# An antibody Fv against a Natrinema heavy-metal-associated domain

The binder covers a target surface made of a helix, a neighbouring strand and nearby loops, where acidic side chains lie close to small and hydrophobic ones. The target is a heavy-metal-associated domain-containing protein from Natrinema, and the sequence may be just one domain of it. All structures and binding changes here are computational predictions, not experimental observations.

Target sequence: MDEYTIEVPAMTCEGCEIVITGAVSVLSGVGKVDADAANGRVTIYGDPSAEPRVREAIEKAGYDVLE

Starting design: VH: EVQLVESGGGLVQPGGSLRLSCAASGFTFSDYRMNWVRQAPGKGLEWVGEIKKTAHGDTTHYAESVKGRFTISRDDSKNSLYLQMNSLKTEDTAVYYCARSEYPYYDGDNRRADDAPWGQGTTVTVSS VL: DIVMTQTPLSLSVTPGQPASISCKSSQSLYVGLGLNMLNWVLQKPGQSPQRLIYEVSKRDSGVPDRFSGSGSGTDFTLKISRVEAEDVGVYYCMQIDNGRTFGQGTKLEIK

The two are predicted to dock like this:
Amino acid sequence: MDEYTIEVPAMTCEGCEIVITGAVSVLSGVGKVDADAANGRVTIYGDPSAEPRVREAIEKAGYDVLE
Amino acid sequence: EVQLVESGGGLVQPGGSLRLSCAASGFTFSDYRMNWVRQAPGKGLEWVGEIKKTAHGDTTHYAESVKGRFTISRDDSKNSLYLQMNSLKTEDTAVYYCARSEYPYYDGDNRRADDAPWGQGTTVTVSS
Amino acid sequence: DIVMTQTPLSLSVTPGQPASISCKSSQSLYVGLGLNMLNWVLQKPGQSPQRLIYEVSKRDSGVPDRFSGSGSGTDFTLKISRVEAEDVGVYYCMQIDNGRTFGQGTKLEIK
């Protein structure tokens, strides 16, 4: 299973982790999601072709993502 | 069956030190953040601090009342959580509980809060 | 730190009568997508604490439907529609967004 990481500096709380995880985990091509507020980072395990949709879902939930 | 078992409590003099342990079983310990919570005799619950999972760097966060005196650590190979208590004061007298967070990894599109188990507690008495 | 304030601190209730406990947080516990980071914890006499309600209104397994939680943002309520003898204990609201902090607790007794 492939993995990739998205930087989400506004994710600073446990509730933020849970919101982002919920928004992302329902997308096709996404398996496991690990949201890490301590480091402002989301790791996705799944098909890398989902990454644009993952980024969009995080932003739609209210969190800017870095390139 | 998820279990958390605290140990290491006892009687200690003010200014002394004590190390508590919490043995975990029945779940993937490394996937969870862990907490210490205490309860002074006849009083309510007071959060002591947390330690995040190792994938997140074992980052710790403490209540103001214990900062600089208490240190939380974990050893995932032993499924164990620790609380090192230094410079103990009489107000640290309490039952100390370990407690697991309820939000592990999500696997696929099914999400719900997991159980949030507490241990049975271990008693620390700080008295001269 | 987020401060949690409970009222009342003590309830004495005739069996079969309702009970209501208020919990206010010093800052909003709403984190988006309908999620508020607020749980209710019950400590029965002589026992360890146990989670009763999570995510404001979701009952843990085995919790009777006479327990209901509501609220959002900074204001939350736990209600028991008909108190029974087995409900005695101390009820705490607990925020779980930034560490964990508890209300002072509400002791429920049967009169």

Binder residues are marked HC (heavy chain) or LC (light chain), and unmarked residues belong to the target. Numbering runs sequentially along each chain and follows no antibody scheme. Each candidate makes one mutation in the current lead, the best design so far.

## The Ala38 loop and the start of the helix

HC Thr59, in CDR-H2, only grazes the target's Ala38. What does HC T59F do?

Result: Predicted affinity rises, and this candidate becomes the current lead. The phenylalanine rests against Ala38, and elsewhere HC Asn110 meets Gly22. The larger ring probably covers the alanine's methyl group better than threonine can.

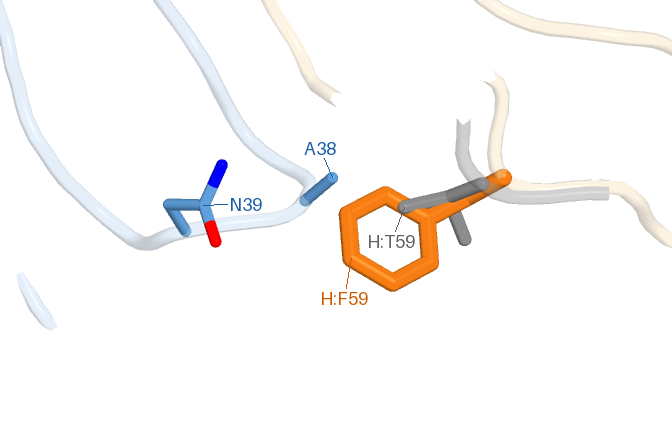
HC T59F beside Ala38 and Asn39, with the old side chain in gray, the new one in orange and target residues in blue. The close-ups each come from a single predicted structure, whose polar contacts are dashed; the text goes by what most predictions agree on, which may be fewer bonds.

LC Met37, in CDR-L1, lies against Gly15 in the target helix. How does LC M37N fare?

Result: Predicted affinity falls sharply, and methionine stays. No reliable bound arrangement emerges, so any explanation is tentative. A shorter, polar side chain may cover this surface poorly.

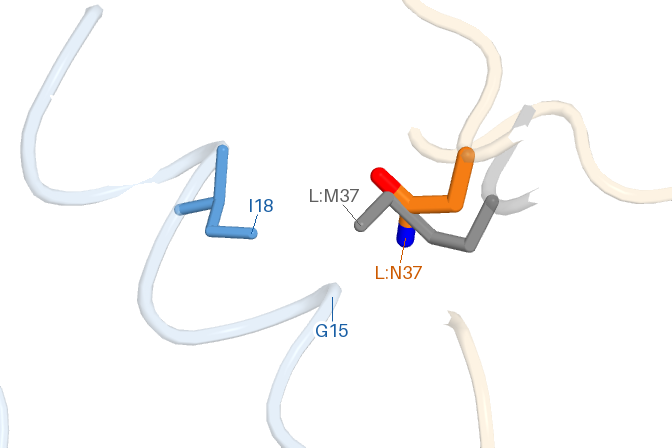
LC M37N with the target's Gly15 and Ile18.

## The acidic strand

HC His56, in CDR-H2, touches Asp34 and Asp36, hydrogen-bonds to Asp34 and has a backbone hydrogen bond to Asn39. What follows from HC H56D?

Result: Predicted affinity is about the same, and the current lead is kept. The aspartate still touches Asp36, but it gives up those hydrogen bonds and brings negative charge near both target aspartates. HC Asn110 also leaves Gly22. The contacts do not explain why this is tolerated.

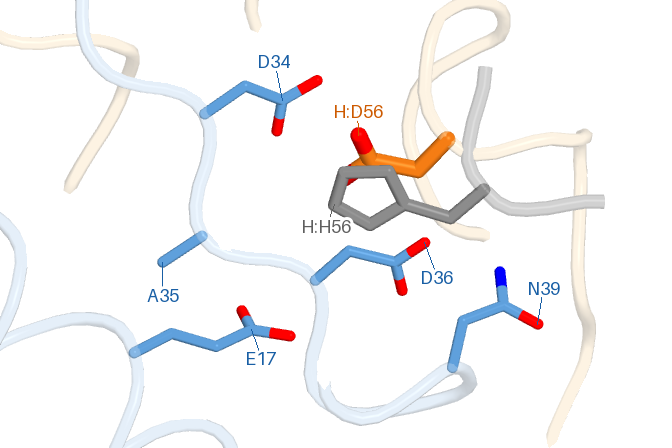
HC H56D near the target's Asp34, Asp36 and Asn39.

## Around Glu14 and Gly15

LC Asn98, in CDR-L3, has no lasting contact with the target. What is the effect of LC N98W?

Result: The mutation is expected to reduce affinity and is dropped. Tryptophan merely brushes Thr12, which suggests that its large ring finds little surface to bury itself against.

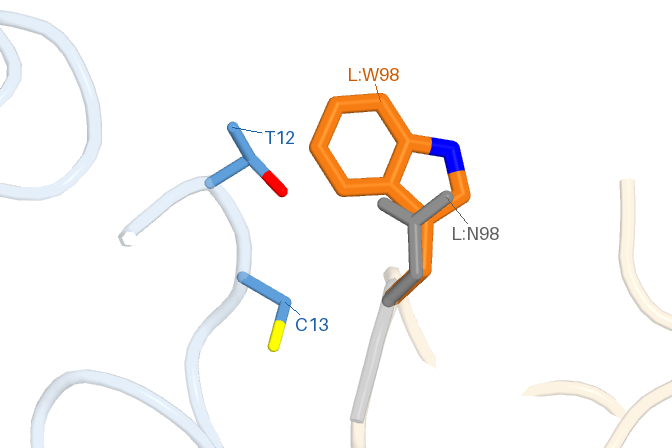
LC N98W with the target's Thr12 and Cys13.

LC Arg100, also in CDR-L3, forms a salt bridge with Glu14. How does LC R100K compare?

Result: Predicted affinity falls, so arginine remains. Lysine makes no consistent target contact, and the binder shifts. HC Tyr103 reaches Glu14 and HC Tyr106 replaces HC Asn110 at Gly22, while HC Lys52 leaves Ala38 and LC Leu33 leaves Ala61. Positive charge alone seems insufficient, and arginine's reach and broad guanidinium group probably matter.

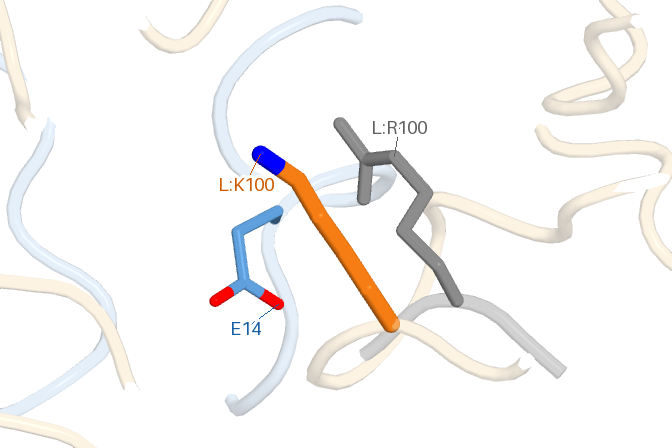
LC R100K with the target's Glu14.

HC Arg33, in CDR-H1, lies against Glu14 and forms salt bridges with it and Glu17. What happens with HC R33A?

Result: This candidate is expected to have reduced affinity and is set aside. Alanine does not engage the target, and the binder settles differently. Among other changes, HC Lys52 leaves Ala38 to pair with Glu14, and HC Tyr103 moves from Ile18 to Glu14. The rearrangement apparently cannot replace an arginine that engages both glutamates.

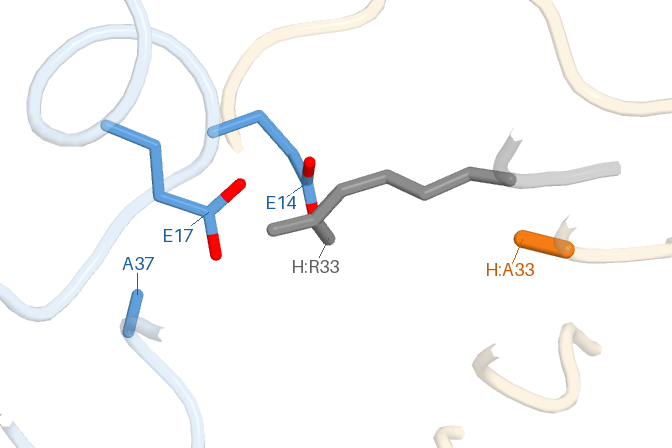
HC R33A with the target's Glu14, Glu17 and Ala37.

LC Val31, in CDR-L1, sits against Gly15 and Val19 and has a backbone hydrogen bond to Tyr63. What does LC V31Q change?

Result: Predicted affinity falls, and valine is retained. Glutamine keeps the Gly15 contact and backbone bond, touches Cys13 and adds a hydrogen bond to Tyr63, but it loses Val19. That hydrophobic contact may be worth more than the new polar one.

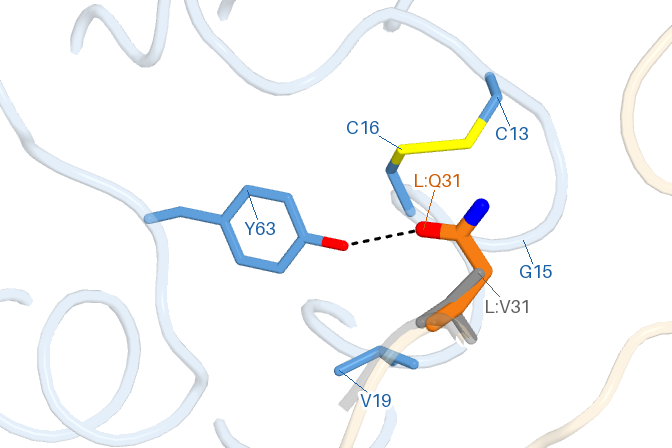
LC V31Q among the target's Cys13, Gly15, Val19 and Tyr63.

## The strand and the helix backbone

HC His56 still contacts Asp34, Asp36 and Asn39. How does the design respond to HC H56N?

Result: The mutation is expected to reduce affinity greatly and is not kept. The binder's placement is too uncertain to read contacts from, leaving it unclear why asparagine fares so much worse than the similarly sized aspartate.

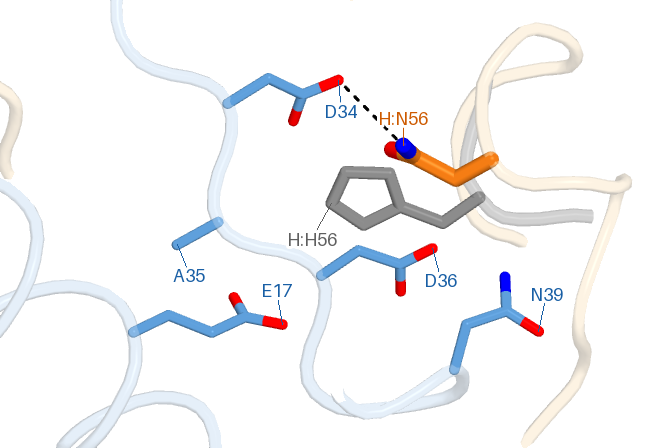
HC H56N near the target's Asp34, Asp36 and Asn39.

LC Asp97, in CDR-L3, touches Cys13, shares a main-chain hydrogen bond with Glu14 and bonds to the backbone of Gly15. What comes of LC D97S?

Result: The mutation is expected to enhance affinity and joins HC T59F in the current lead. Serine bonds backbone to backbone with both Glu14 and Gly15. LC Asn98 now touches Cys13, while LC Leu35 leaves Ile18. A small, neutral residue may let the loop fit the start of the helix better while removing negative charge near Glu14.

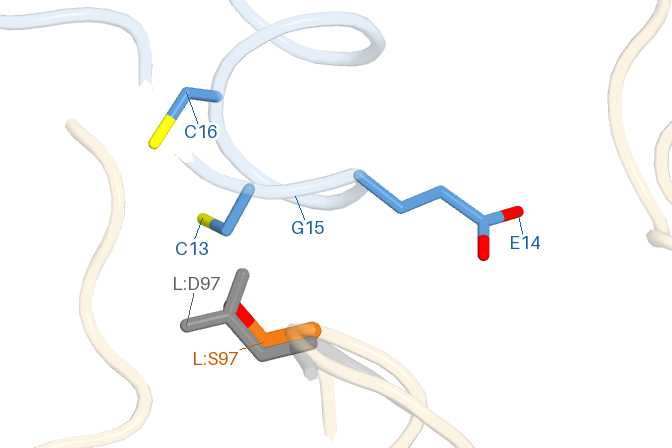
LC D97S with the target's Cys13, Glu14 and Gly15.

HC Tyr105, in CDR-H3, leans on Lys32 in the strand. What does HC Y105W bring?

Result: Predicted affinity is essentially unchanged, and tyrosine stays. Tryptophan contacts Asp34 instead of Lys32, plausibly an even trade.

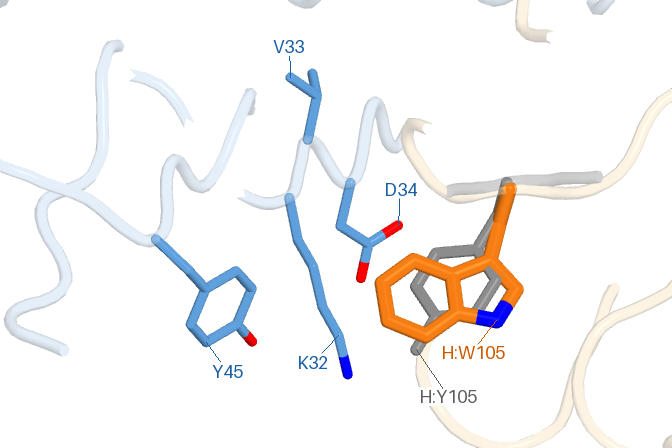
HC Y105W near the target's Lys32 and Asp34.

In the current lead, HC His56 touches Asp34 and Asp36 and hydrogen-bonds to Asp34. What is predicted for HC H56R?

Result: Predicted affinity falls steeply, so histidine remains. Arginine forms salt bridges with both aspartates and bonds to the Ala35 backbone. Elsewhere, HC Lys52 loses Ala38, HC Tyr105 loses Lys32 and LC Asn98 loses Cys13. Accommodating the longer side chain may disturb the wider interface. Taken with aspartate and asparagine, it suggests that charge alone is a poor guide here.

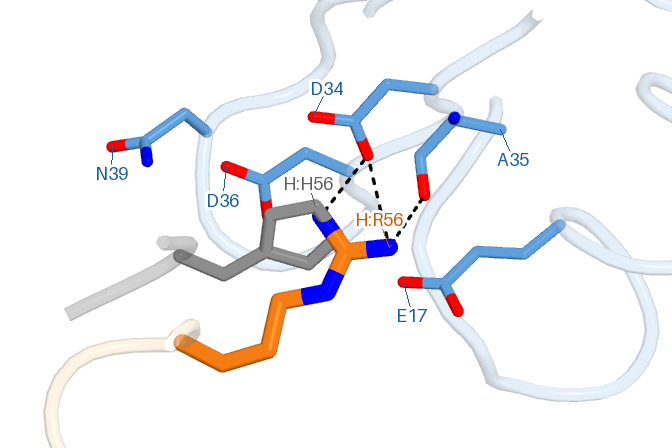
HC H56R with the target's Asp34, Ala35 and Asp36.

## The hydrophobic face of the helix

LC Met37 now contacts both Gly15 and Ile18. What does LC M37N do with LC D97S present?

Result: Predicted affinity again falls sharply, and the mutation is discarded. Asparagine keeps Gly15 but loses Ile18. HC Pro104 and HC Tyr106 gain helix contacts, while the losses include the salt bridge from HC Arg33 to Glu14. Methionine's long, nonpolar side chain probably helps seat the binder against Ile18.

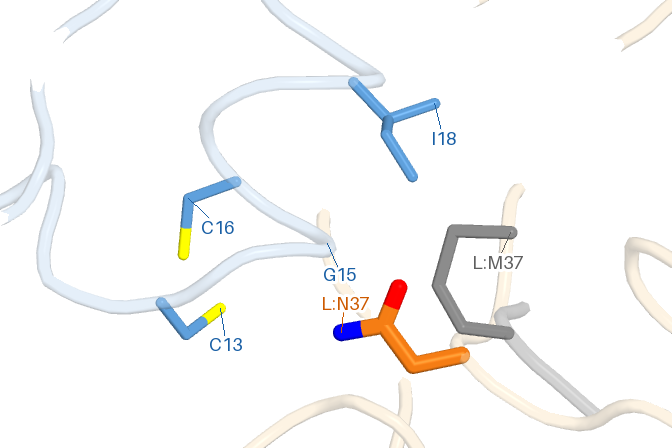
LC M37N among the target's Cys13, Gly15, Cys16 and Ile18.

LC Val31 still touches Gly15 and Val19, with its backbone bond to Tyr63. How does LC V31A perform?

Result: A large drop in affinity is predicted, and valine stays. Alanine preserves the Gly15 and Tyr63 interactions but no longer reaches Val19. HC Tyr105 also leaves Lys32, and LC Asn98 leaves Cys13. Both replacements at this position lose Val19, making that contact a likely reason for the preference for valine.

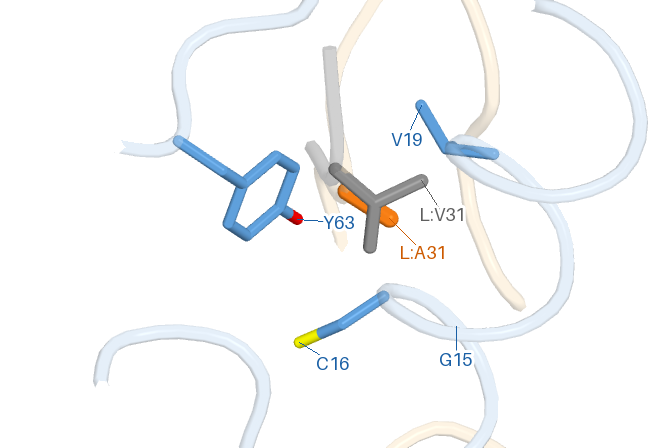
LC V31A with the target's Gly15, Val19 and Tyr63.

## Heavy-chain contacts with the Ala38 loop and the helix

HC Lys52, in CDR-H2, rests against Ala38. Where does HC K52T take the design?

Result: Predicted affinity rises, and the mutation is carried into the current lead. Threonine only skims Ala38, but HC Asp31 gains a salt bridge with Lys32, which HC Tyr105 no longer touches. HC Pro104 also gains contacts with Ile18 and Thr21. The benefit may be indirect, with a shorter side chain letting neighbouring loops settle closer.

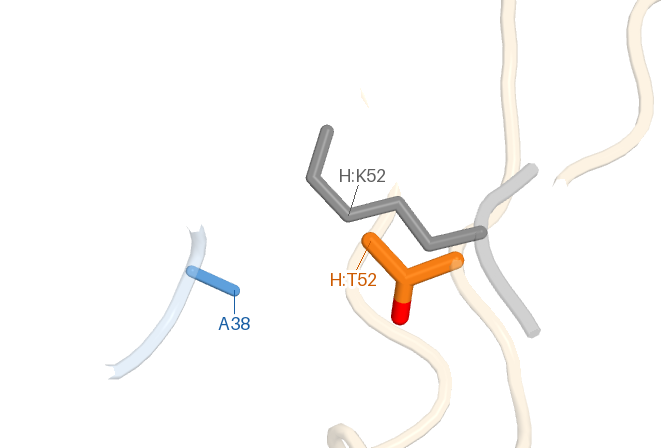
HC K52T with the target's Ala38.

HC Pro104, in CDR-H3, fits against Ile18, Thr21 and Gly22. What is the effect of HC P104L?

Result: It is expected to reduce affinity greatly, so proline is kept. Leucine retains only Ile18. LC Leu33 gains Ala23, but the HC Asp31 salt bridge breaks, HC Tyr103 leaves Ile18 and LC Asn98 leaves Cys13. Proline's compact, rigid ring probably holds the loop in a shape that matches the helix.

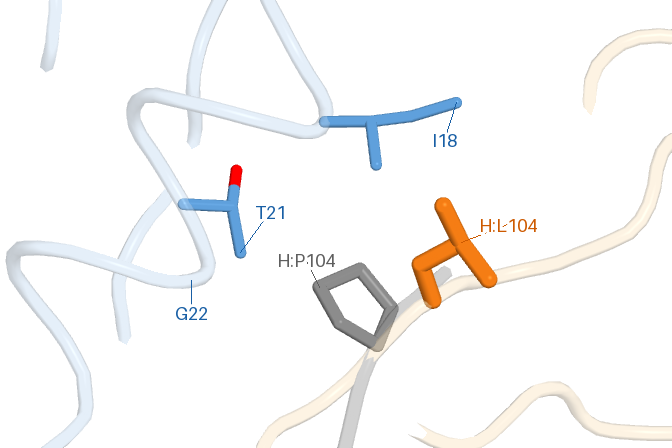
HC P104L with the target's Ile18, Thr21 and Gly22.

HC Tyr103, also in CDR-H3, hydrogen-bonds to Glu17 and touches Ile18. How does HC Y103L compare?

Result: Predicted affinity holds roughly steady, and the current lead stands. Leucine has no persistent target contact, but HC Arg111 gains a hydrogen bond to the Ile18 backbone, which may offset the loss.

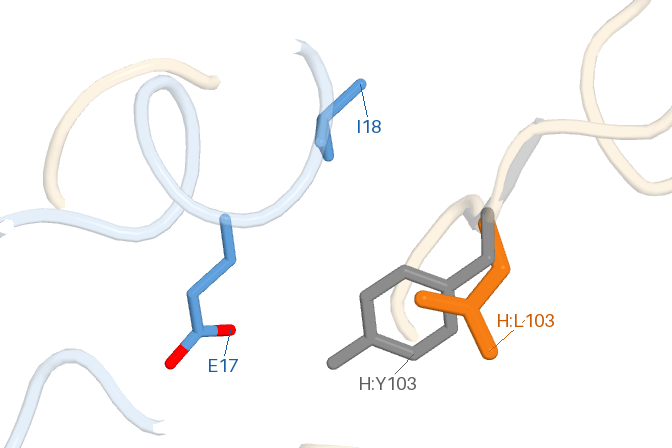
HC Y103L with the target's Glu17 and Ile18.

## The whole interface

The best design overall combines HC T59F, LC D97S and HC K52T. Its predicted affinity is far above that of the start, and its interface is modelled with confidence.

Final design: VH: EVQLVESGGGLVQPGGSLRLSCAASGFTFSDYRMNWVRQAPGKGLEWVGEITKTAHGDFTHYAESVKGRFTISRDDSKNSLYLQMNSLKTEDTAVYYCARSEYPYYDGDNRRADDAPWGQGTTVTVSS VL: DIVMTQTPLSLSVTPGQPASISCKSSQSLYVGLGLNMLNWVLQKPGQSPQRLIYEVSKRDSGVPDRFSGSGSGTDFTLKISRVEAEDVGVYYCMQISNGRTFGQGTKLEIK

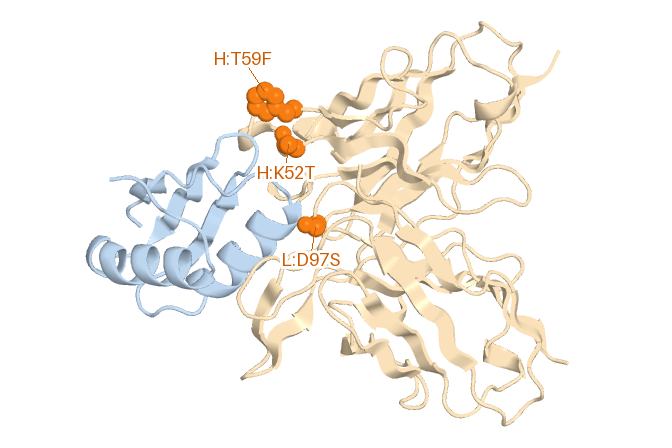
The final complex, with the target in pale blue, the binder in pale orange and side chains that differ from the start as orange spheres.

The predictions favor arginines facing the acidic start of the helix: HC Arg33 for Glu14 and Glu17, and LC Arg100 for Glu14. Beside them, they favor small, neutral LC Ser97, bonding through its backbone. The helix face around Gly15, Ile18 and Val19 suits closely fitted nonpolar side chains, supplied by LC Val31, LC Met37 and HC Pro104. Near Ala38, the preferred pairing is aromatic HC Phe59 with short HC Thr52. At the acidic strand, no replacement tried improves on HC His56, though aspartate roughly matches it. HC Tyr103 tolerates leucine, and HC Tyr105 tolerates tryptophan.

The predictions argue against shortening either arginine, putting smaller or polar residues at LC Val31 or LC Met37, exchanging HC Pro104 for leucine, and placing tryptophan at LC Asn98. They also disfavor asparagine or arginine at HC His56, even though arginine makes new salt bridges there.